A phenylalanine on a strand of Gar1, a protein of the H/ACA RNA-protein complex, marked the site studied here. The target came from a TACK-group organism, and the binder was a nanobody.

Target sequence: MKKLGIVLHKAKSGNIVVKGTEFFKPSLQVYDEKGKRVGFVIETFGPVASPYILVKPTTDRVRKLIGKTLYVKEVADSVEGKGN

Starting nanobody: QVQLVESGGGLVQAGGSLRLACIASGRPLSRYHVAWFRQAPGKEREFVAAIIAGVDLTYYGESVKGRFTISRDNAKNTVYLQMNRLKPEDTAVYFCAARRPGNYPDDLPEYYEFWGQGTQVTVSS

The two are predicted to dock like this:
Amino acid sequence: MKKLGIVLHKAKSGNIVVKGTEFFKPSLQVYDEKGKRVGFVIETFGPVASPYILVKPTTDRVRKLIGKTLYVKEVADSVEGKGN
Amino acid sequence: QVQLVESGGGLVQAGGSLRLACIASGRPLSRYHVAWFRQAPGKEREFVAAIIAGVDLTYYGESVKGRFTISRDNAKNTVYLQMNRLKPEDTAVYFCAARRPGNYPDDLPEYYEFWGQGTQVTVSS
């Protein structure tokens, strides 16, 4: 598991704003500290040195995530799956 | 496409305040990441502040944090920059810029698609 960042707040849209240190691809599955799936990445933006990551939640308990660290699974070396 | 026009620049004494406006036509600014950049003579454009499409996020360059505030009025299709406690070092041409959402930084000018013509701010000591 790779650290995505720390949850700052819920946006008006219902999506989660996460403060991270790098850009992440859209669609990456997002997990909580216990390894439970909580959403997926929509967009990375903001300062180049400390970007924001927007996450669409797949859980109703978004407020419990505020202040928590979120994670993604690193893309495997064979992610491009040549021929697949 | 969106067209941007800046206004509100001028001459002000150090310690004073100005409010810049970035007025848009063509498309709603609410759909764009909007930033202010500034450029003093002989210097590169410097990131000042950004306001992000779709979320209530703002952030600032280190040299203006705590003194400047960016805001958006969607009814007027306008983004504002409130500049307080101005210093002579804030003297520059201020530009409004807009870009579509995407996986790009907001503090680098090369990622911005639409630019205003700029408004001069001069802070006398």

Numbering runs sequentially along each chain, not by an antibody scheme. Every structure and binding effect was computed, not measured.

The phenylalanine, F45, followed E43 and T44 and led into the target's G46-P47-V48 loop. The nanobody's CDR3 ran along this stretch, while CDR1 touched F45 and CDR2 covered it and nearby Y52. All edits were to the binder.

## Mutant 1

The edits were Y59W in CDR2 and Y104G and P105Y in CDR3. Y59 had rested on target G46, P47 and Y52, Y104 had only grazed the site, and P105 had met target F23 and V48.

The predicted hold on the target tightened, and all three were kept. W59 retained the same partners, Y105 lay against target V48 and P51, and G104 formed a backbone hydrogen bond with target T44. Glycine may have let the loop settle closer, though no edit was tested alone.

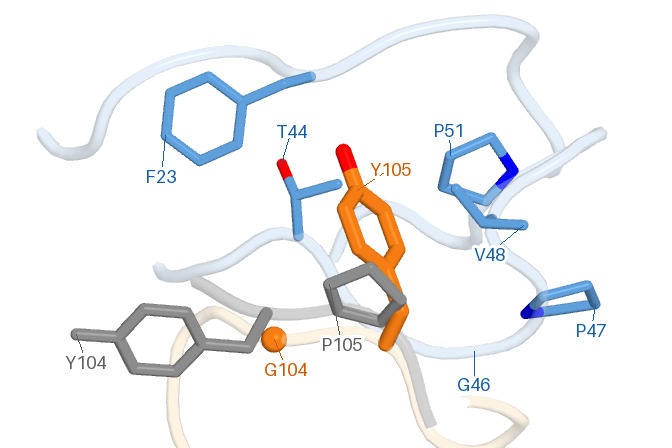
P105Y and Y104G near target F23, T44, V48 and P51, with old side chains gray, new ones orange and target residues blue. Dashes in these pictures mark polar contacts in a single prediction; the text counts only contacts that most of the models share.

## Mutant 2

G54Y in CDR2 and R99G in CDR3 replaced residues that barely reached the target, G54 near A11, K12 and S13, and R99 near F45.

Next to the running best, this mutant was predicted to bind far worse. It had no reliable pose, so contacts offered no explanation.

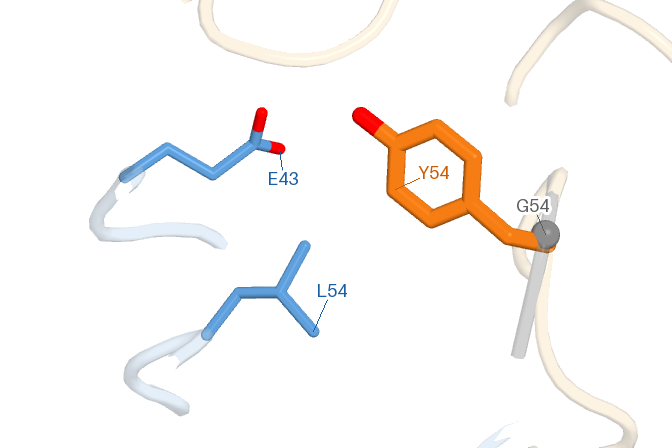
G54Y, laid onto the earlier design's pose, with target E43 and L54.

## Mutant 3

I52P changed a CDR2 residue resting on target F45. D106N changed a CDR3 residue that touched target G46 and hydrogen-bonded to its backbone.

The pair was predicted to favor complex formation and was carried forward. Both positions kept their contacts, while binder H33 traded target F45 for a hydrogen bond to E43, and binder W59 reached F45. Proline may have stiffened CDR2, and a neutral amide may be easier to bury than a carboxylate.

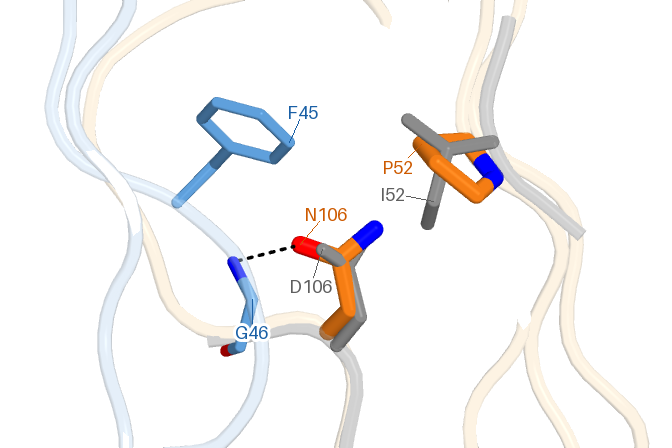
D106N and I52P beside target F45 and G46.

## Mutant 4

H33I in CDR1 came with D56T and L57W in CDR2. H33 had hydrogen-bonded to target E43, D56 had brushed H9, and L57 had lain against H9, F45 and Y52.

The binder was predicted to underperform the running best by a wide margin, and no dependable pose emerged. Isoleucine could not supply histidine's hydrogen bond, and tryptophan may have been too bulky.

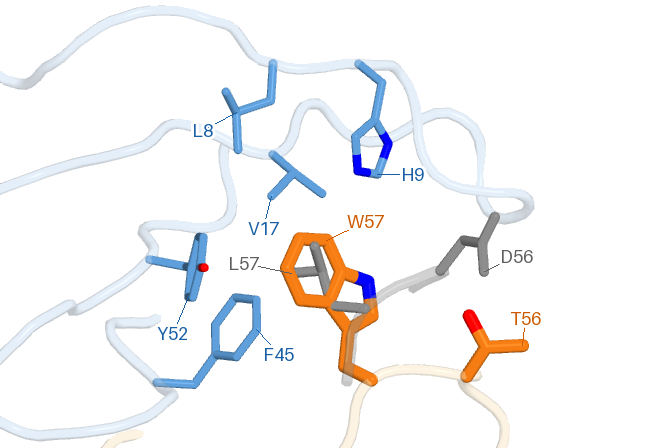
L57W and D56T near target H9, V17, F45 and Y52.

## Mutant 5

W59L and Y105V shrank two aromatics. W59 had covered target F45, G46, P47 and Y52, and Y105 had leaned on V48.

With both in place, predicted binding fell. L59 no longer reached target F45, while V105 touched F23 and V48. Losing tryptophan's broad face plausibly mattered, but the edits were not separated.

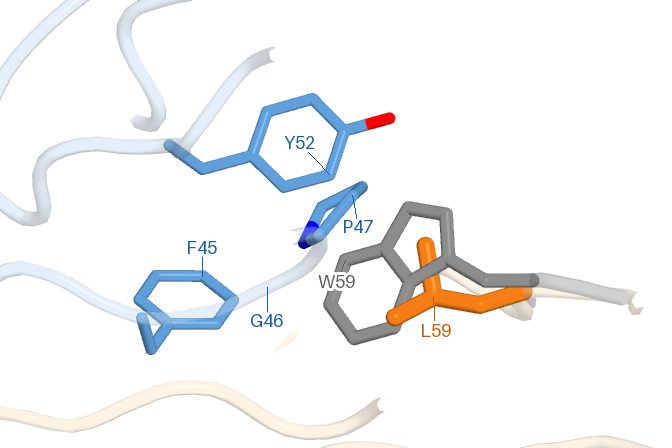
W59L against target F45, G46, P47 and Y52.

## Mutant 6

L57I altered the leucine on target H9, F45 and Y52, and N106D restored the charge beside target G46.

In the prediction, this was a large setback. D106 kept the G46 hydrogen bonds, but I57 touched only target V17 and Y52, and binder W59 also left F45. Branching near the backbone may have spoiled the fit around that ring, and the charge may have added a cost.

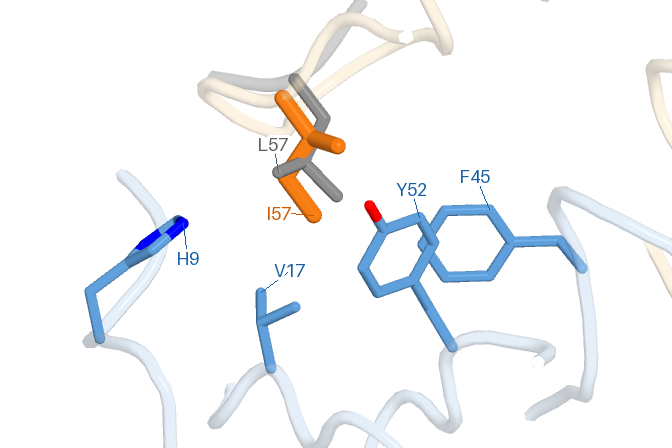
L57I among target H9, V17, F45 and Y52.

## Mutant 7

G104M and Y105W enlarged neighboring residues. G104 had bonded to the backbone of target T44, and Y105 had rested on V48.

The modelled hold became much looser. M104 turned to target F23 and F24, while W105 took over the T44 bond and met E43 and F45. The loop apparently slipped out of register, perhaps for lack of room.

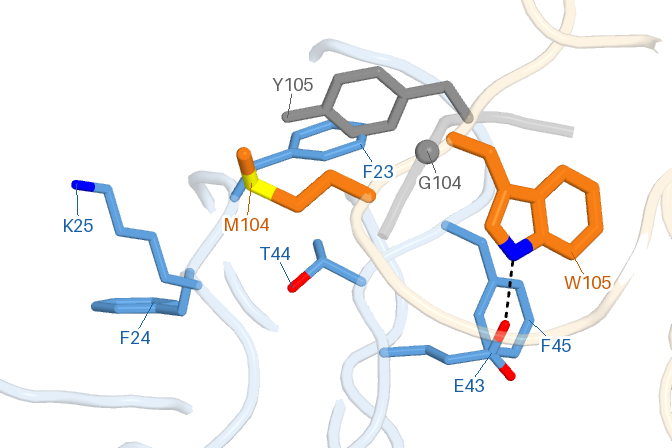
Y105W and G104M near target F23, F24, E43, T44 and F45, with the old binder laid onto the new pose.

## Mutant 8

D107T and L108Y lay further along CDR3. D107 had touched target P47 and hydrogen-bonded to the backbone of V48, which L108 barely reached.

This variant was expected to bind worse than the running best. Y108 settled on target V48, and T107 kept P47 but lost the hydrogen bond. The added packing probably could not make up for that bond.

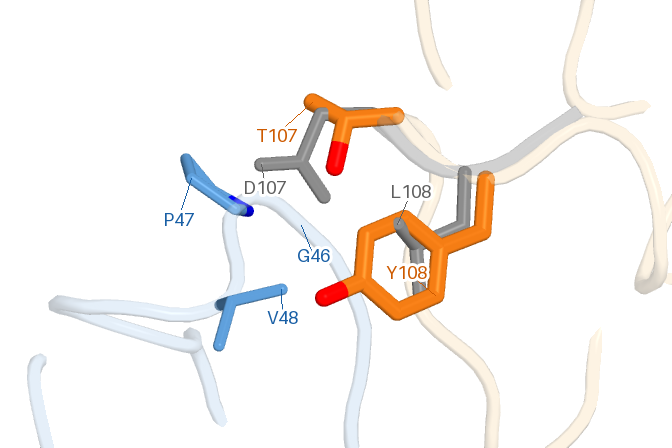
D107T and L108Y along target G46, P47 and V48.

## Mutant 9

The edits were N103S and L108I. N103 had contacted target F23 and P26 and hydrogen-bonded to the T44 backbone, and L108 had skimmed V48.

Together they were predicted to favor complex formation, and both joined the running best. S103 gave up target P26 but kept F23 and the hydrogen bond, while I108 packed against V48. A smaller polar group seemed sufficient, and the hydrophobic contact may have helped.

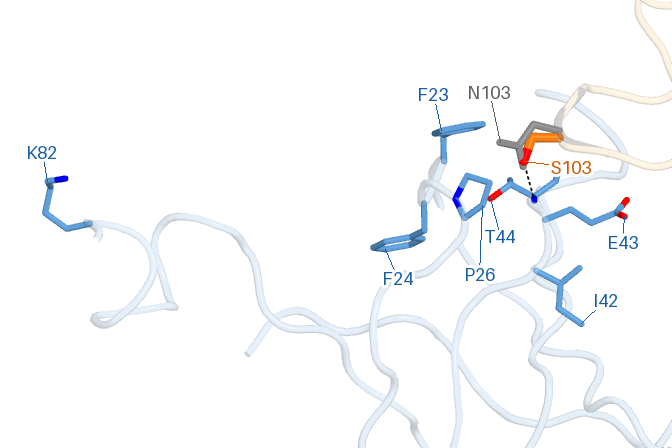
N103S near target F23, P26 and T44.

## Mutant 10

P52I returned isoleucine to the position on target F45, and N106H replaced the asparagine bonded to target G46.

The binder fell far short of the running best in the prediction, with no trustworthy pose. Isoleucine had allowed a pose in earlier designs, so suspicion fell more on histidine, whose ring may not fit beside the target backbone.

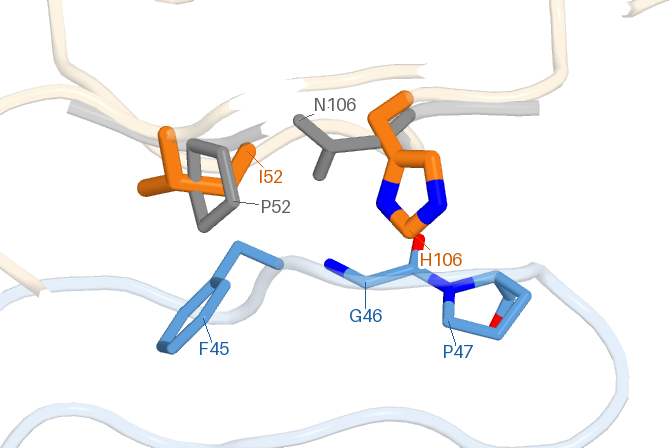
N106H and P52I near target F45, G46 and P47.

## Mutant 11

Y105P and N106L changed the residues on target V48 and G46, respectively.

Predicted binding dropped steeply, and the binder could not be placed with confidence. Leucine resembles asparagine in size but has no side-chain hydrogen-bonding group, which may explain part of the loss.

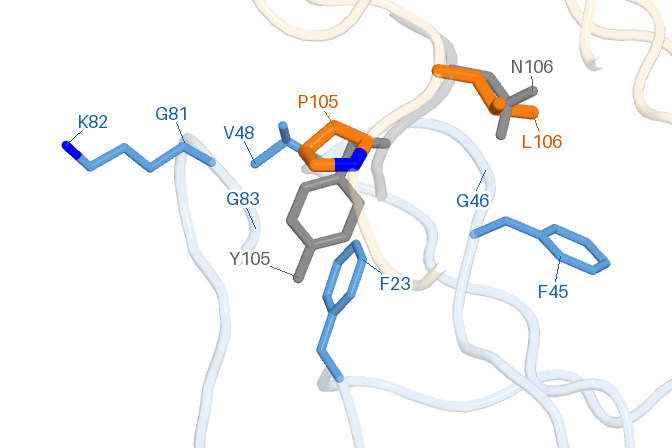
Y105P and N106L near target F23, F45, G46 and V48.

## Mutant 12

G54Y, L57Q and N106G came together. G54 had grazed target A11 and K12, L57 had rested on F45 and Y52, and N106 had bonded to G46 through both backbone and side chain.

The computed result was a major setback. Y54 hardly touched the target, Q57 hydrogen-bonded to target H9 and Y52 but left F45, and G106 kept only the backbone bond. New polar contacts apparently did not offset these losses.

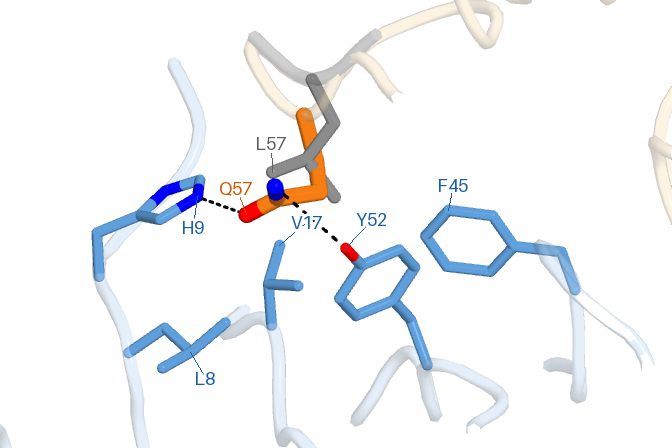
L57Q among target H9, V17, F45 and Y52.

## Mutant 13

G102R and D107G altered two hydrogen-bonding residues of CDR3. G102 had bonded through its backbone to target E43, and D107 had engaged P47 and the V48 backbone.

The predicted hold loosened greatly. Both bonds vanished, a likely cause, and both new residues barely met the target. Arginine formed no salt bridge with target E43 despite its complementary charge.

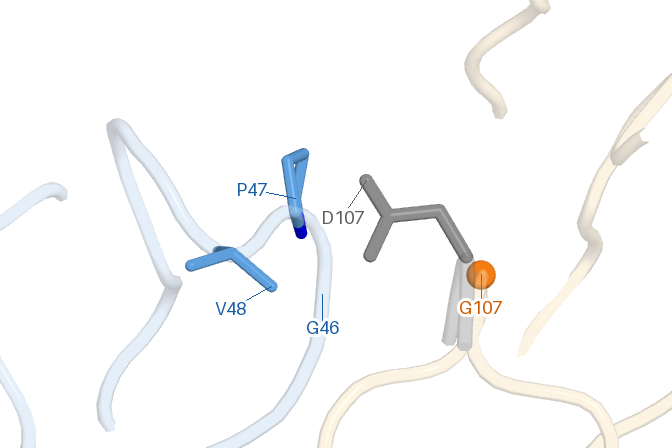
D107G beside target G46, P47 and V48.

## Mutant 14

R99P, S103G and N106S all fell in CDR3. R99 had brushed target F45, S103 had engaged F23 and T44, and N106 had bonded to G46.

Against the running best, predicted binding was far worse, and the pose was too uncertain to read. Removing or shortening two hydrogen-bonding side chains could have been responsible, as could proline bending the loop.

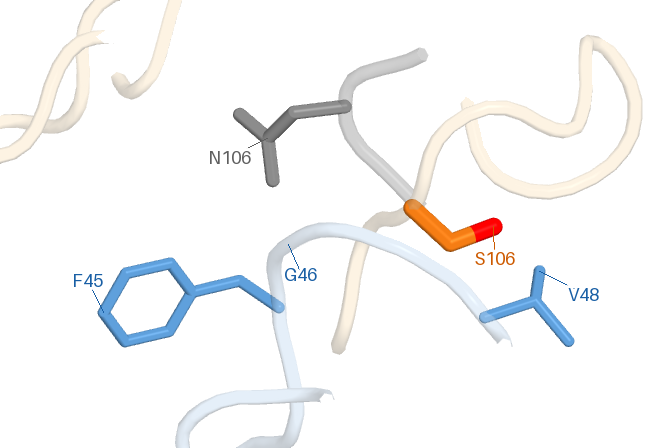
N106S near target F45, G46 and V48.

## Mutant 15

The edits were D56T, L57Q and D107E. D56 had grazed target H9, L57 had covered F45 and Y52, and D107 had held P47 and V48.

The set was predicted to strongly disfavor complex formation. T56 and E107 kept the old contacts. Q57 hydrogen-bonded to target H9, but both it and binder W59 lost F45, again suggesting that this ring needed leucine beside it.

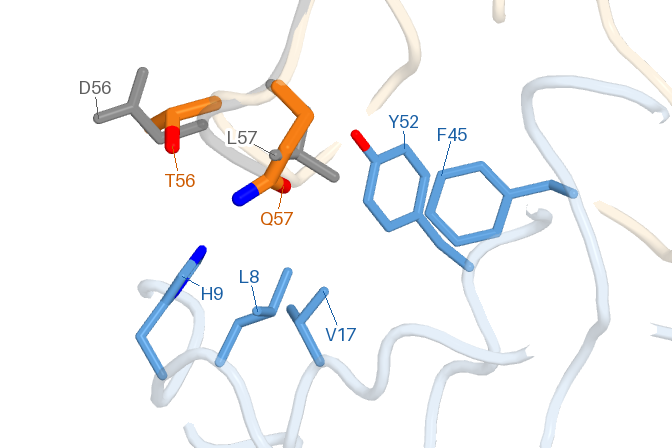
L57Q and D56T near target H9, F45 and Y52.

## Mutant 16

W59Y and Y105P restored two starting residues. W59 had spanned target F45, G46, P47 and Y52, and Y105 had touched V48.

The binder was predicted to underperform the running best badly. Y59 reached only target G46 and P47, while P105 met F23 and V48. Since G104 remained, at least one of the replaced aromatics appeared important in its own right.

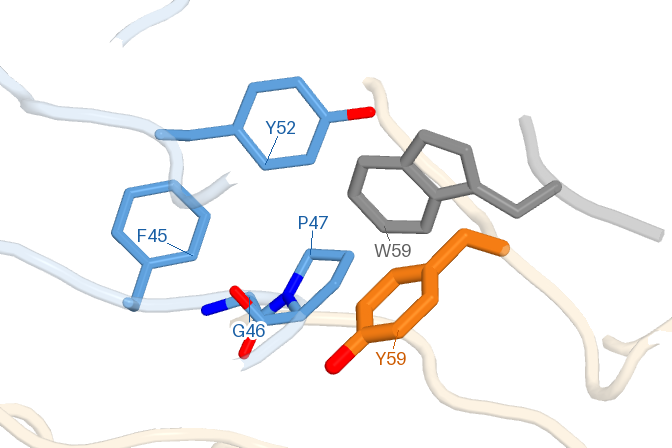
W59Y against target F45, G46, P47 and Y52.

## Mutant 17

N106R replaced the asparagine bonded to target G46, and I108V trimmed the isoleucine on target V48.

With these edits, predicted binding fell sharply and no credible pose remained. A long, charged arginine seemed the likelier cause, although the edits were not separated.

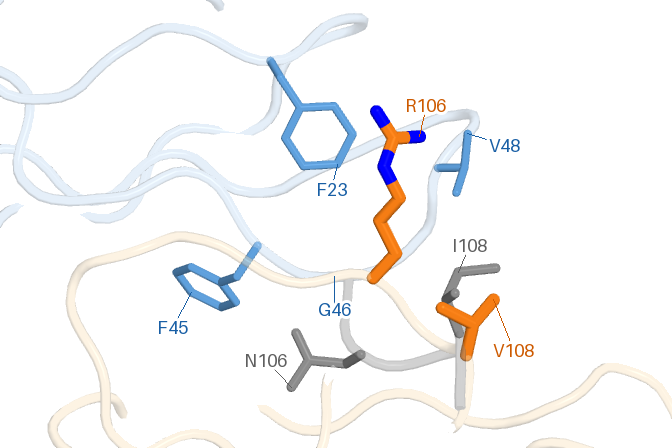
N106R and I108V near target F23, F45, G46 and V48.

## What the predictions favor

Mutant 9 was the best overall, with a confident modelled interface and far better predicted binding than the start. It carried I52P, Y59W, N103S, Y104G, P105Y, D106N and L108I.

Final nanobody: QVQLVESGGGLVQAGGSLRLACIASGRPLSRYHVAWFRQAPGKEREFVAAIPAGVDLTWYGESVKGRFTISRDNAKNTVYLQMNRLKPEDTAVYFCAARRPGSGYNDIPEYYEFWGQGTQVTVSS

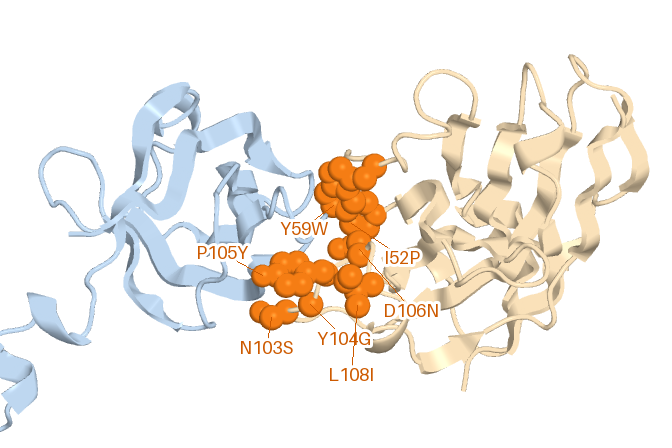
The final complex, with the target pale blue, the binder pale orange and side chains that differ from the start as orange spheres.

Because edits always came in groups, individual preferences remain inferences. The predictions favored hydrophobic cover for target F45 from binder P52, V55, L57 and W59, with leucine and tryptophan also reaching target Y52. Binder H33 supplied a hydrogen bond to target E43.

Along target E43 to V48, they favored small or short polar CDR3 residues that make hydrogen bonds: G102 to E43, S103 and G104 to T44, N106 to G46, and D107 to V48. Binder Y105 and I108 added packing on target V48.

They argued against losing contact with target F45 at binder positions 57 and 59, adding bulk at 102 or 104, and giving up the hydrogen bond at 107. Every mutant that replaced N106 also fared far worse, so a short, neutral amide was the favored partner for target G46.